Changes to a minibinder against a bacterial DUF7689 domain-containing protein

The starting design was a helical minibinder of 73 residues, modelled with its first three helices against a bacterial DUF7689 domain-containing protein, on a surface made mostly of loops. All structures and effects on binding described here were calculated with a computer model, and none was measured.

Target sequence: MPARLESLFSNLKQANYKITSEESRWYNCTAFAAGETHRWWWPIGAYWPEQAPRHETIESFILAFRALGYAPCDDGALEVGYEKVAIYADESGVPTHMARQLPSGMWTSKCGSLQDIEHETSEALAGFGPSAYGVVVRFLKRSMQK

Starting design: SLKEEIRKKYREVYEKNKDDKSEEFEEINRYFNDDPILQVLESLDVTDFLKQKATIKSMLELIKELKEKEKKQ

In silico complex, binder last:
């Protein structure tokens, strides 16, 4: 069933993951990490928070998510009362993907116009080559809203 | 990689056309910022696209080729 996802992101073949949505062109990884499913978020060609510059840089992503209350943190470990997101980058340091942490400690992310997935580790989409998103370079966290 | 070269050309067109609000340009923005779609574009013959300076027209032509390929799948 998930042949398209695994053909494009081959490291998923060896990961513990599941598909949790249908394909959608209405939102991307960054929007999904921000909790939105009705528009794309990207520094160029899409919605981007006004306080962040429209540059494809890690700093811009940090500033964009600061508008949502996120601040940098040291790792992706589950912290009670907090929710986290991860920023991926390629070898040149250019942002490529984002994932959001679930209360269970699993991760969820949107692979462009493909489906949402839940994946056991942030590394499930990491790796070298064109079929992966690079490495996680930043974690951000904010207090959960009750 | 071909994905990186295609993205570079998109960025050049984007920078020259930031004020364009047309549906055609919005479609370009959606397609060329979509990583899974960029990987599928690598399966097309992009030689002529990469040899030439990218334009809105050439990007729309590549989107048309992609849509035709998806239709046959």
């Amino acid at each position: 069933m998930p042949a398209r996802l695994e053909s494009l992101f081959s490291n998923l073949k060896q990961a513990n993951y599941k598909i949790t949505s249908e394909e959608s062109r209405w939102y991307n990884c960054t929007a999904f990490a921000a909790g939105e499913t009705h528009r794309w978020w990207w520094p160029i060609g899409a919605y981007w928070p006004e306080q962040a510059p429209r540059h494809e840089t890690i700093e811009s992503f940090i500033l964009a998510f600061r508008a949502l209350g996120y601040a940098p943190c040291d790792d992706g470990a589950l912290e009670v009362g907090y929710e986290k997101v991860a920023i991926y980058a390629d070898e040149s340091g250019v942002p490529t993907h984002m994932a959001r942490q679930l209360p269970s400690g699993m991760w969820t992310s949107k692979c462009g116009s493909l489906q949402d997935i839940e994946h056991e580790t942030s590394e499930a989409l990491a790796g070298f080559g064109p079929s992966a998103y690079g490495v996680v370079v930043r974690f951000l966290k904010r207090s959960m809203q009750k | 990689s071909l994905k990186e070269e295609i993205r570079k050309k998109y960025r050049e067109v984007y920078e020259k056309n930031k004020d364009d609000k047309s549906e055609e340009f919005e479609e370009i923005n959606r397609y060329f910022n979509d990583d899974p779609i960029l990987q599928v574009l690598e399966s097309l013959d992009v030689t002529d696209f990469l040899k030439q300076k990218a334009t809105i027209k050439s990007m729309l032509e590549l989107i048309k080729e992609l849509k035709e390929k998806e239709k046959k799948q």

In the binder's first helix, Tyr10 and Tyr14 lay against target Ile44, while Arg7 and Arg11 formed salt bridges with target Glu56. The second helix reached target Arg25, Trp42 and Gly45. Just beyond it, binder Asp34 hydrogen-bonded to target Ser113, and binder Pro36 nestled against target Phe9, Cys111, Gly112 and Leu114. Every change below was made in the binder, on the running best of the time.

The first design changed asparagine 29 to serine and aspartate 35 to serine, residues that had rested on target Gly45 and Tyr133, respectively. The pair was predicted to improve binding and was carried forward. Ser29 still met Gly45, Ser35 only grazed Tyr133, and binder Gln39 lost a hydrogen bond to the backbone of target Pro130. These contacts did not explain the gain.

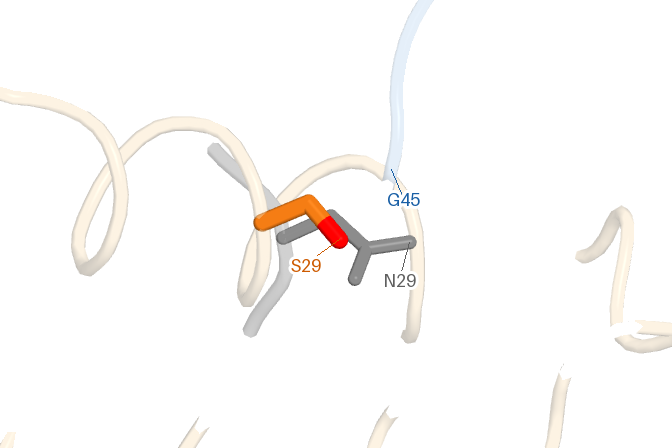
Asparagine 29 to serine beside target Gly45, with the old side chain in gray, the new one in orange and the target in blue. Only one of the repeated predictions is pictured each time, with dashes for its possible hydrogen bonds; the discussion ignores those that don't recur across predictions.

The next design changed phenylalanine 25 to leucine in the second helix and leucine 60 to arginine in the fifth. Neither residue had a lasting contact with the target. The calculation strongly disfavored this design, and the running best stood. No reliable bound arrangement emerged, possibly because a charge in place of the hydrophobic Leu60 disturbed the binder's own fold.

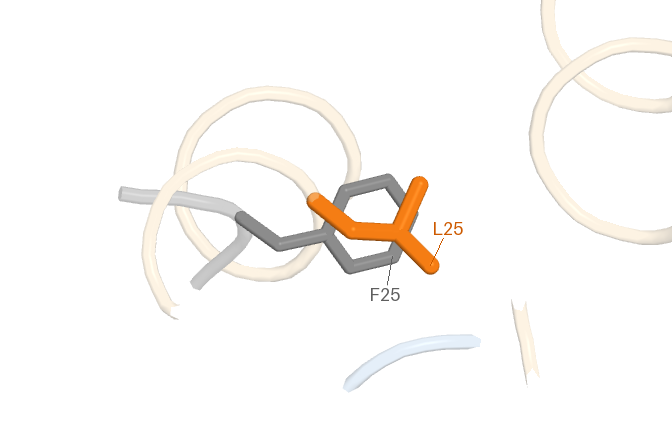
Phenylalanine 25 to leucine, with no target residue near enough to show.

Phenylalanine 25 to leucine was then paired with asparagine 33 to tyrosine. Asn33, ending the second helix, had touched target Trp42 and hydrogen-bonded to the backbone of target Ile44. This design was predicted to strengthen binding and became the running best. Tyr33 lay against target Trp42 and Glu56 and hydrogen-bonded to the latter, while Leu25 brushed target Gly45. Binder Ser29 and Arg30 gained hydrogen bonds to target Gly45 and Arg25, respectively, though binder Arg7 lost its salt bridge. Tyrosine plausibly suited a site offering both an aromatic ring and a carboxylate. The result also pointed to Arg60 as the likelier problem in the preceding design.

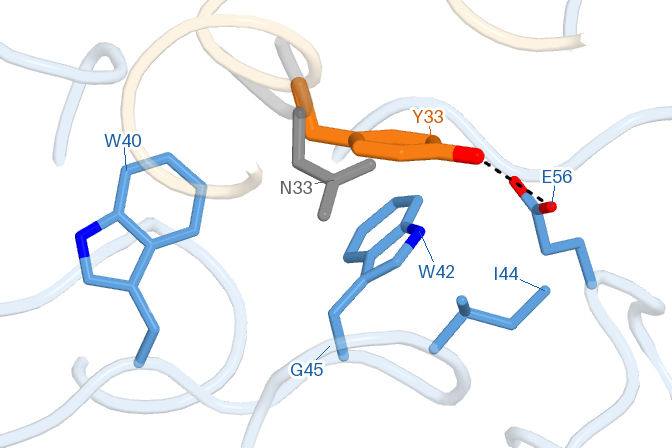
Asparagine 33 to tyrosine among target Trp40, Trp42, Ile44, Gly45 and Glu56.

Four changes came together: arginine 11 to isoleucine, glutamate 26 to valine, aspartate 34 to asparagine and serine 35 to histidine. Arg11 and Asp34 had formed salt bridges with target Glu56 and Arg25, respectively, Glu26 had skimmed target Gly45 and Ala46, and Ser35 had met target Tyr133. The set was predicted to be very harmful and was dropped. The binder could not be placed with confidence. Removing both salt bridges was a plausible cause, although no change was isolated.

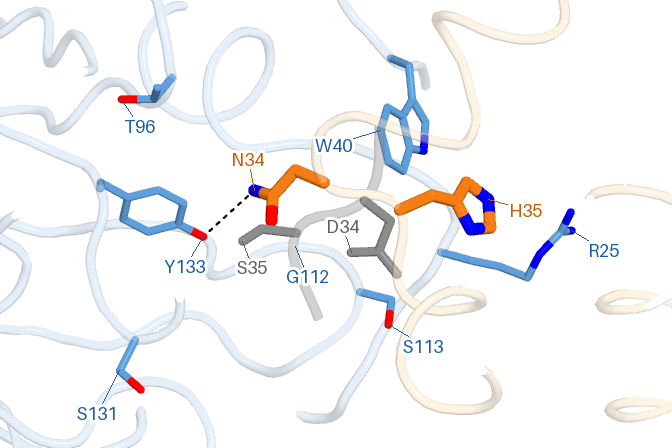
Aspartate 34 to asparagine and serine 35 to histidine near target Arg25, Trp40, Ser113 and Tyr133.

Another design changed tyrosine 10 to asparagine and arginine 30 to leucine. Tyr10 had covered target Ile44, and Arg30 had lain along target Arg25 and Trp40. Binding was predicted to weaken sharply, so neither change was kept. There was no dependable complex to inspect, but a small polar residue would probably cover isoleucine poorly, and leucine lacks arginine's reach.

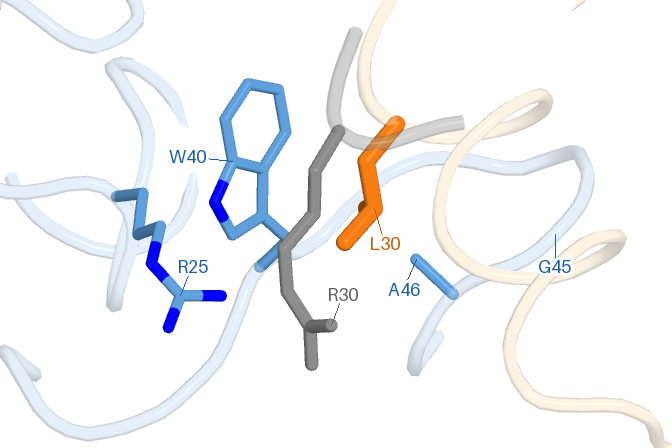
Arginine 30 to leucine with target Arg25, Trp40, Gly45 and Ala46.

Next came glutamate 26 to aspartate, isoleucine 37 to leucine, glutamine 39 to serine and aspartate 48 to glutamate. Glu26 had lightly touched target Gly45 and Ala46. In the third helix, Ile37 had grazed target Arg25 and Gln39 had leaned on target Leu8, while Asp48 in the fourth had no stable contact. The calculation favored the combination, making it the running best. Asp26 settled against Gly45, Leu37 and Ser39 made only glancing contacts, and Glu48 stayed clear. Binder Lys3 gained a hydrogen bond to the backbone of target Pro130, while binder Ser29 lost its bond to Gly45. Shorter side chains at 26 and 39 may have let the binder seat more closely.

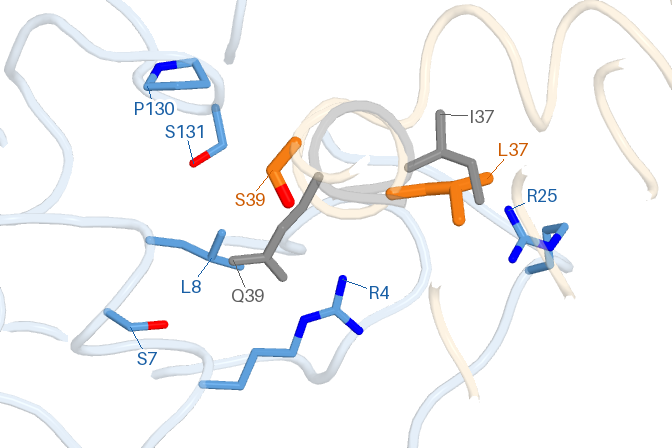
Glutamine 39 to serine and isoleucine 37 to leucine near target Arg4, Leu8, Arg25, Pro130 and Ser131.

Aspartate 34 to tyrosine was combined with glutamate 70 to leucine. Asp34 had paired with target Arg25 and hydrogen-bonded to both backbone and side chain of target Ser113, and Glu70 in the fifth helix had paired with target Arg4. The changes were predicted to impair binding severely and were discarded. The binder's position became uncertain, perhaps because both target arginines lost their acidic partners and a bulky ring fitted poorly against the target loop.

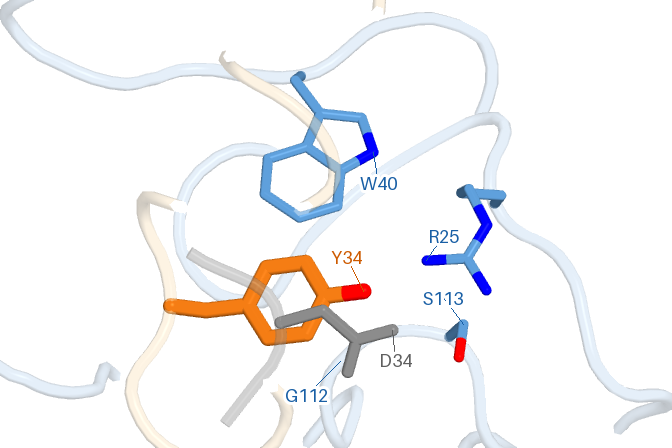
Aspartate 34 to tyrosine, overlaid on the earlier pose, with target Arg25, Trp40, Gly112 and Ser113.

Two changes in the second helix followed, serine 22 to proline and isoleucine 28 to leucine. Neither residue had consistently reached the target. Together they were predicted to be helpful, and both entered the running best. Pro22 just reached target Gly45, and Leu28 remained off the interface. Binder Asp26 now made a backbone-to-backbone hydrogen bond with Gly45 and rested on target Ala46, and binder Tyr14 closed onto Gly45. Proline often suits the start of a helix, so the benefit may have come indirectly, through the helix's shape or internal packing.

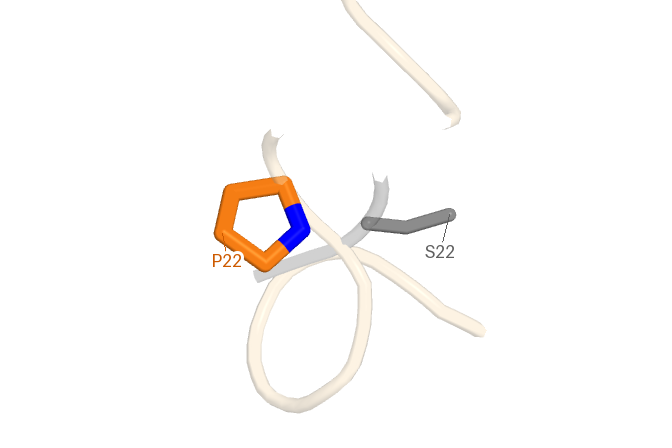
Serine 22 to proline, with no target residue close enough to appear.

The following design changed leucine 37 to alanine and glutamate 70 to aspartate. Leu37 had brushed target Arg4 and Arg25, and Glu70 had lain against Arg4 in a salt bridge. This pair was heavily disfavored by the calculation and was not retained. Asp70 kept the salt bridge without the packing, and Ala37 grazed only Arg25. Binder Ser39 and Glu42 also came away from target Ser131 and Pro130. Charge pairing alone was apparently insufficient, and side-chain length around Arg4 seemed to matter.

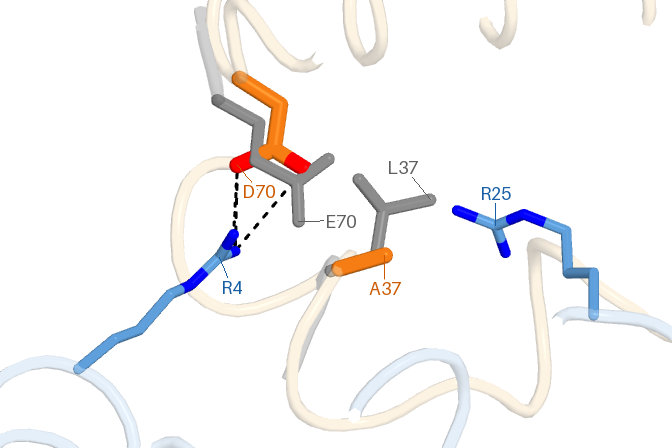
Glutamate 70 to aspartate and leucine 37 to alanine beside target Arg4 and Arg25.

Arginine 30 to valine was tried with aspartate 34 to leucine. Arg30 had hydrogen-bonded to target Arg25 and touched target Trp40, while Asp34 had linked target Arg25 and Ser113. The calculation predicted much weaker binding, leaving the running best in place. It gave no trustworthy placement, probably because these hydrocarbon side chains could not replace the polar bonds around Arg25.

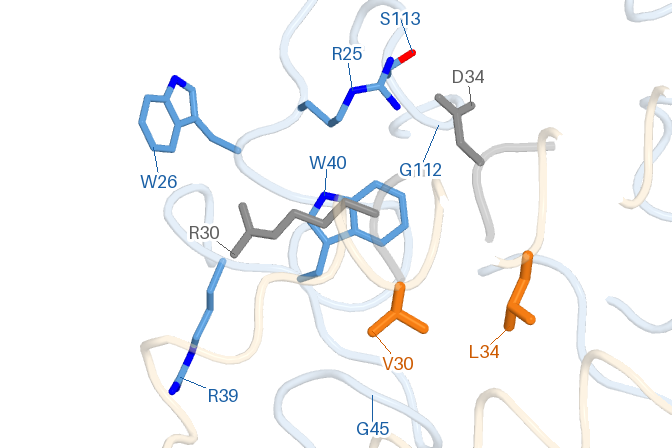
Arginine 30 to valine and aspartate 34 to leucine, overlaid on the earlier pose, near target Arg25, Trp40, Gly112 and Ser113.

A broader design changed aspartate 26 to histidine, tyrosine 33 to tryptophan, serine 39 to leucine and glutamate 42 to methionine. On the target, Asp26 had contacted Gly45 and Ala46, Tyr33 had met Trp42 and Glu56, Ser39 had touched Ser131, and Glu42 had touched Pro130. The design was predicted to impair binding greatly and was set aside. Its contacts could not be read reliably. Added bulk may have crowded the interface, but no single change could be blamed.

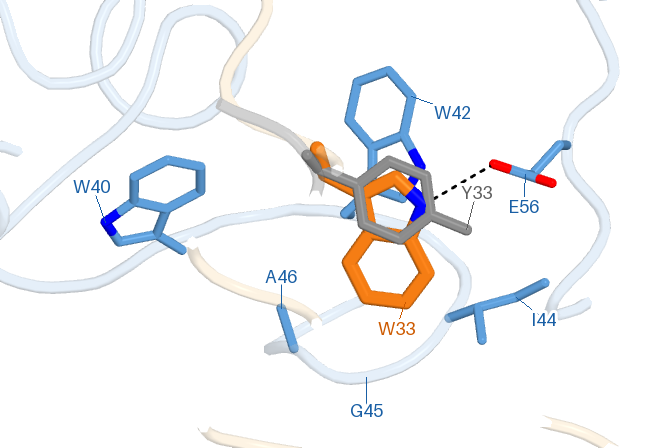
Tyrosine 33 to tryptophan among target Trp40, Trp42, Ile44 and Glu56.

In the third helix, proline 36 to tryptophan accompanied serine 39 to isoleucine. Pro36 had fitted against target Leu8, Cys111, Gly112 and Leu114, its backbone hydrogen-bonded to target Arg4, and Ser39 had rested on target Ser131. Predicted to be highly harmful, the pair was rejected. No convincing complex formed, and a likely reason was that a hollow suited to proline could not take tryptophan, though Ile39 may have contributed.

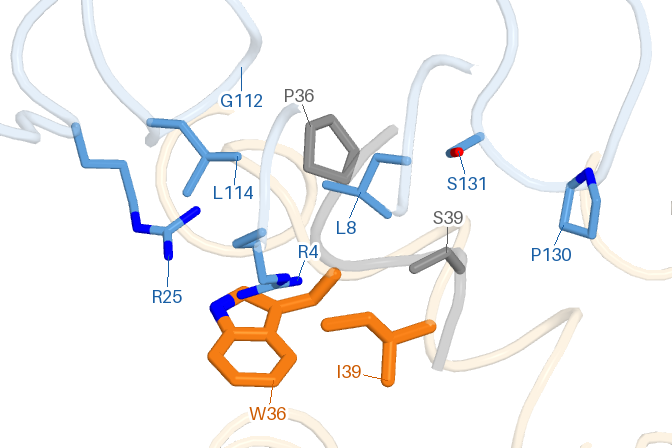
Proline 36 to tryptophan and serine 39 to isoleucine, overlaid on the earlier pose, near target Arg4, Leu8, Gly112, Leu114 and Ser131.

Arginine 30 to tryptophan and serine 39 to methionine came next. Arg30 had lain across target Arg25 and Trp40, and Ser39 against target Ser131. The calculation disfavored this design by a wide margin, and the running best was unchanged. The bound arrangement was unresolved. A rigid ring may have been unable to reproduce arginine's hydrogen bonding, and methionine may have needed more room than serine.

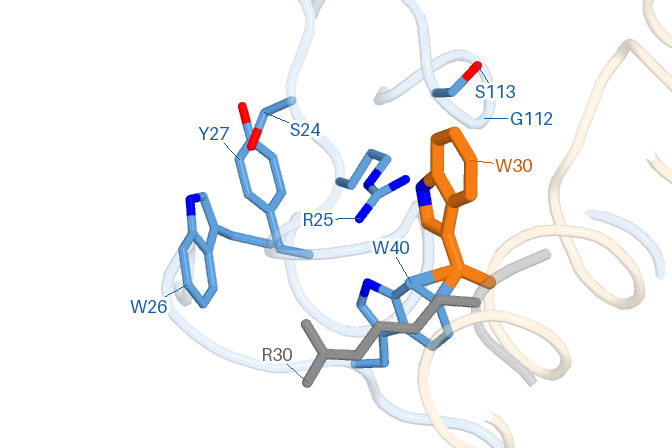
Arginine 30 to tryptophan near target Arg25, Trp26, Trp40 and Ser113.

Tyrosine 33 to phenylalanine was then joined with serine 39 to isoleucine. Tyr33 had touched target Trp42 and hydrogen-bonded to target Glu56, and Ser39 had met target Ser131. Binding was predicted to be much impaired, and both changes were left behind. Phe33 kept the ring contacts but, having no hydroxyl, lost the hydrogen bond. Ile39 spread across target Leu8, Pro130 and Ser131, so wider contact did not ensure a better prediction. The missing bond, the larger residue at 39, or both could have been responsible.

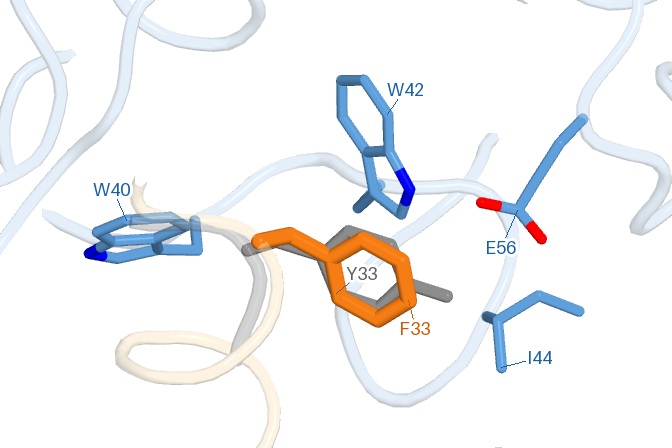
Tyrosine 33 to phenylalanine with target Trp40, Trp42, Ile44 and Glu56.

Another design combined serine 29 to asparagine, aspartate 34 to histidine, serine 35 to histidine and proline 36 to tyrosine. Ser29 had sat on target Gly45, Ser35 had skimmed target Ser131 and Tyr133, and Asp34 and Pro36 had held the target stretch from Cys111 to Leu114. The set was predicted to weaken binding drastically and went no further. The model found no clear seat for the binder. Since Asn29 had been accommodated in the starting design, the three new rings at 34 to 36 were the likelier cause.

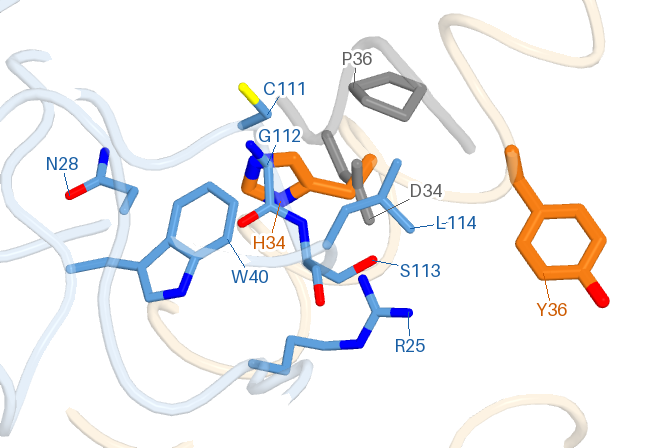
Aspartate 34 to histidine and proline 36 to tyrosine, overlaid on the earlier pose, near target Arg25, Trp40 and Cys111 through Leu114.

In the first helix, lysine 3 to serine was paired with tyrosine 14 to glutamate. Lys3 had hydrogen-bonded to the backbone of target Pro130, and Tyr14 had covered target Ile44 and Gly45. The calculation strongly disfavored the pair, which was not adopted. The resulting geometry was unreliable, but serine was probably too short for that bond, and glutamate a poor partner for hydrophobic Ile44.

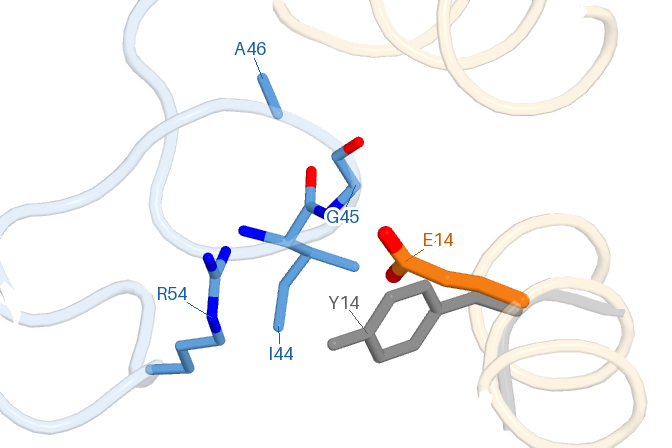
Tyrosine 14 to glutamate, overlaid on the earlier pose, with target Ile44, Gly45, Ala46 and Arg54.

Lysine 3 to proline was tested with serine 29 to glycine, replacing residues that had contacted target Pro130 and Gly45, respectively. These changes were predicted to do considerable harm, and the running best held. Neither new residue kept a stable contact. Binder Asp26 lost its backbone bond to Gly45, and binder Arg30 lost its packing and a hydrogen bond with target Arg25. Glycine tends to loosen helices, which could explain the losses at neighboring positions.

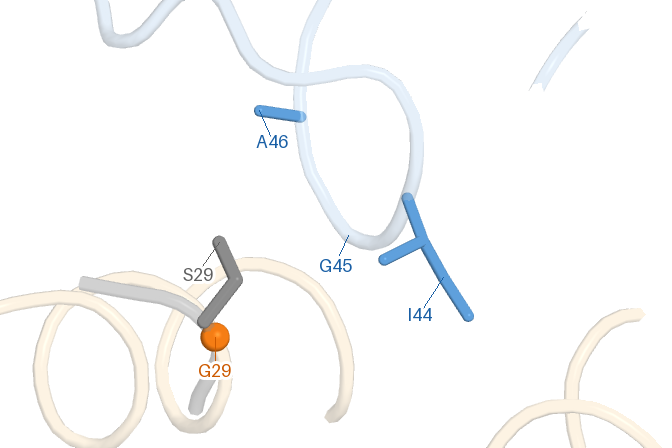
Serine 29 to glycine beside target Ile44, Gly45 and Ala46.

A further design changed lysine 3 to arginine, aspartate 26 to glutamate, tyrosine 31 to phenylalanine and serine 39 to threonine. Their target partners had been Pro130 for Lys3, Gly45 and Ala46 for Asp26, Arg25 for Tyr31, and Ser131 for Ser39. It was predicted to weaken binding and was not kept. Arg3 and Phe31 preserved the old contacts, Thr39 added target Leu8, and binder Ser29 regained its hydrogen bond to Gly45. However, Glu26 only brushed its partners, and binder Arg30 lost its hydrogen bonds to Arg25. The larger residues at 26 or 39 may have shifted the second helix.

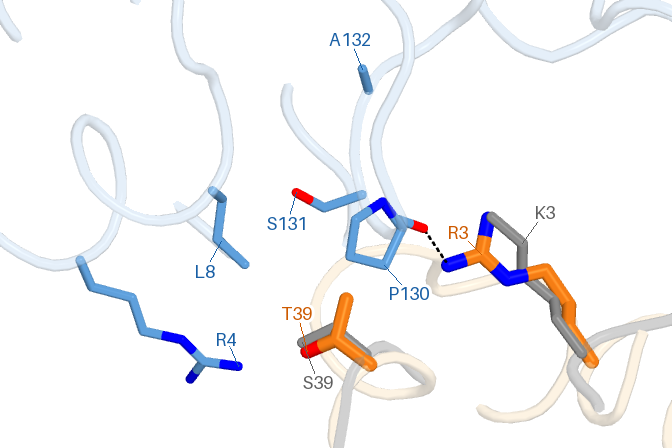
Serine 39 to threonine and lysine 3 to arginine near target Arg4, Leu8, Pro130, Ser131 and Ala132.

The best design overall was the one that added Pro22 and Leu28 to the previously retained Leu25, Asp26, Ser29, Tyr33, Ser35, Leu37, Ser39 and Glu48. It was predicted to bind far better than the starting design, and its interface was modelled with confidence.

Final design: SLKEEIRKKYREVYEKNKDDKPEELDELSRYFYDSPLLSVLESLDVTEFLKQKATIKSMLELIKELKEKEKKQ

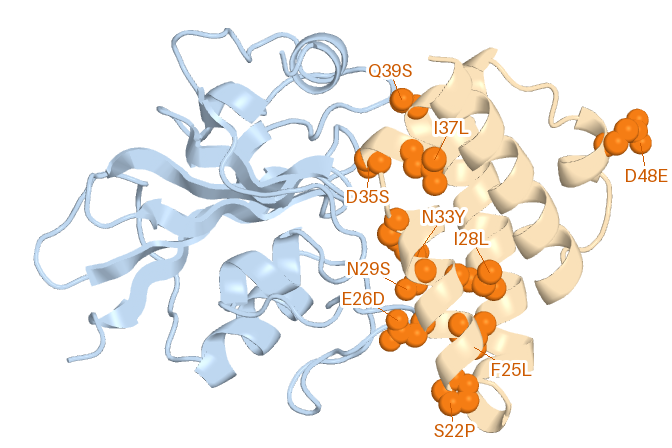
The whole final complex, with the target in pale blue, the binder in pale orange and side chains that differ from the start as orange spheres.

Taken together, the predictions favored a binder centered on Arg30, Tyr33, Asp34 and Pro36, although changes always came in groups and each position's role remained an inference. Position 30 suited a long hydrogen-bond donor across target Arg25 and Trp40, and position 33 a hydroxyl-bearing ring for target Trp42 and Glu56. Position 34 suited a short acid between target Arg25 and Ser113, and position 36 a compact proline against target Leu8 and Leu114. Around this center, the favored design had tyrosines at 10 and 14 over target Ile44, Arg11 opposite target Glu56, Lys3 reaching target Pro130, and the full length of Glu70 against target Arg4.

The predictions also favored small polar side chains at binder positions 26, 29, 35 and 39, next to the target's loops. They went against designs that added bulk at 34 to 36 or at 39, replaced Arg30 or Asp34, removed the rings over target Ile44, shortened the side chains near target Arg4, or risked the binder's fold with glycine at 29 or a charge at 60.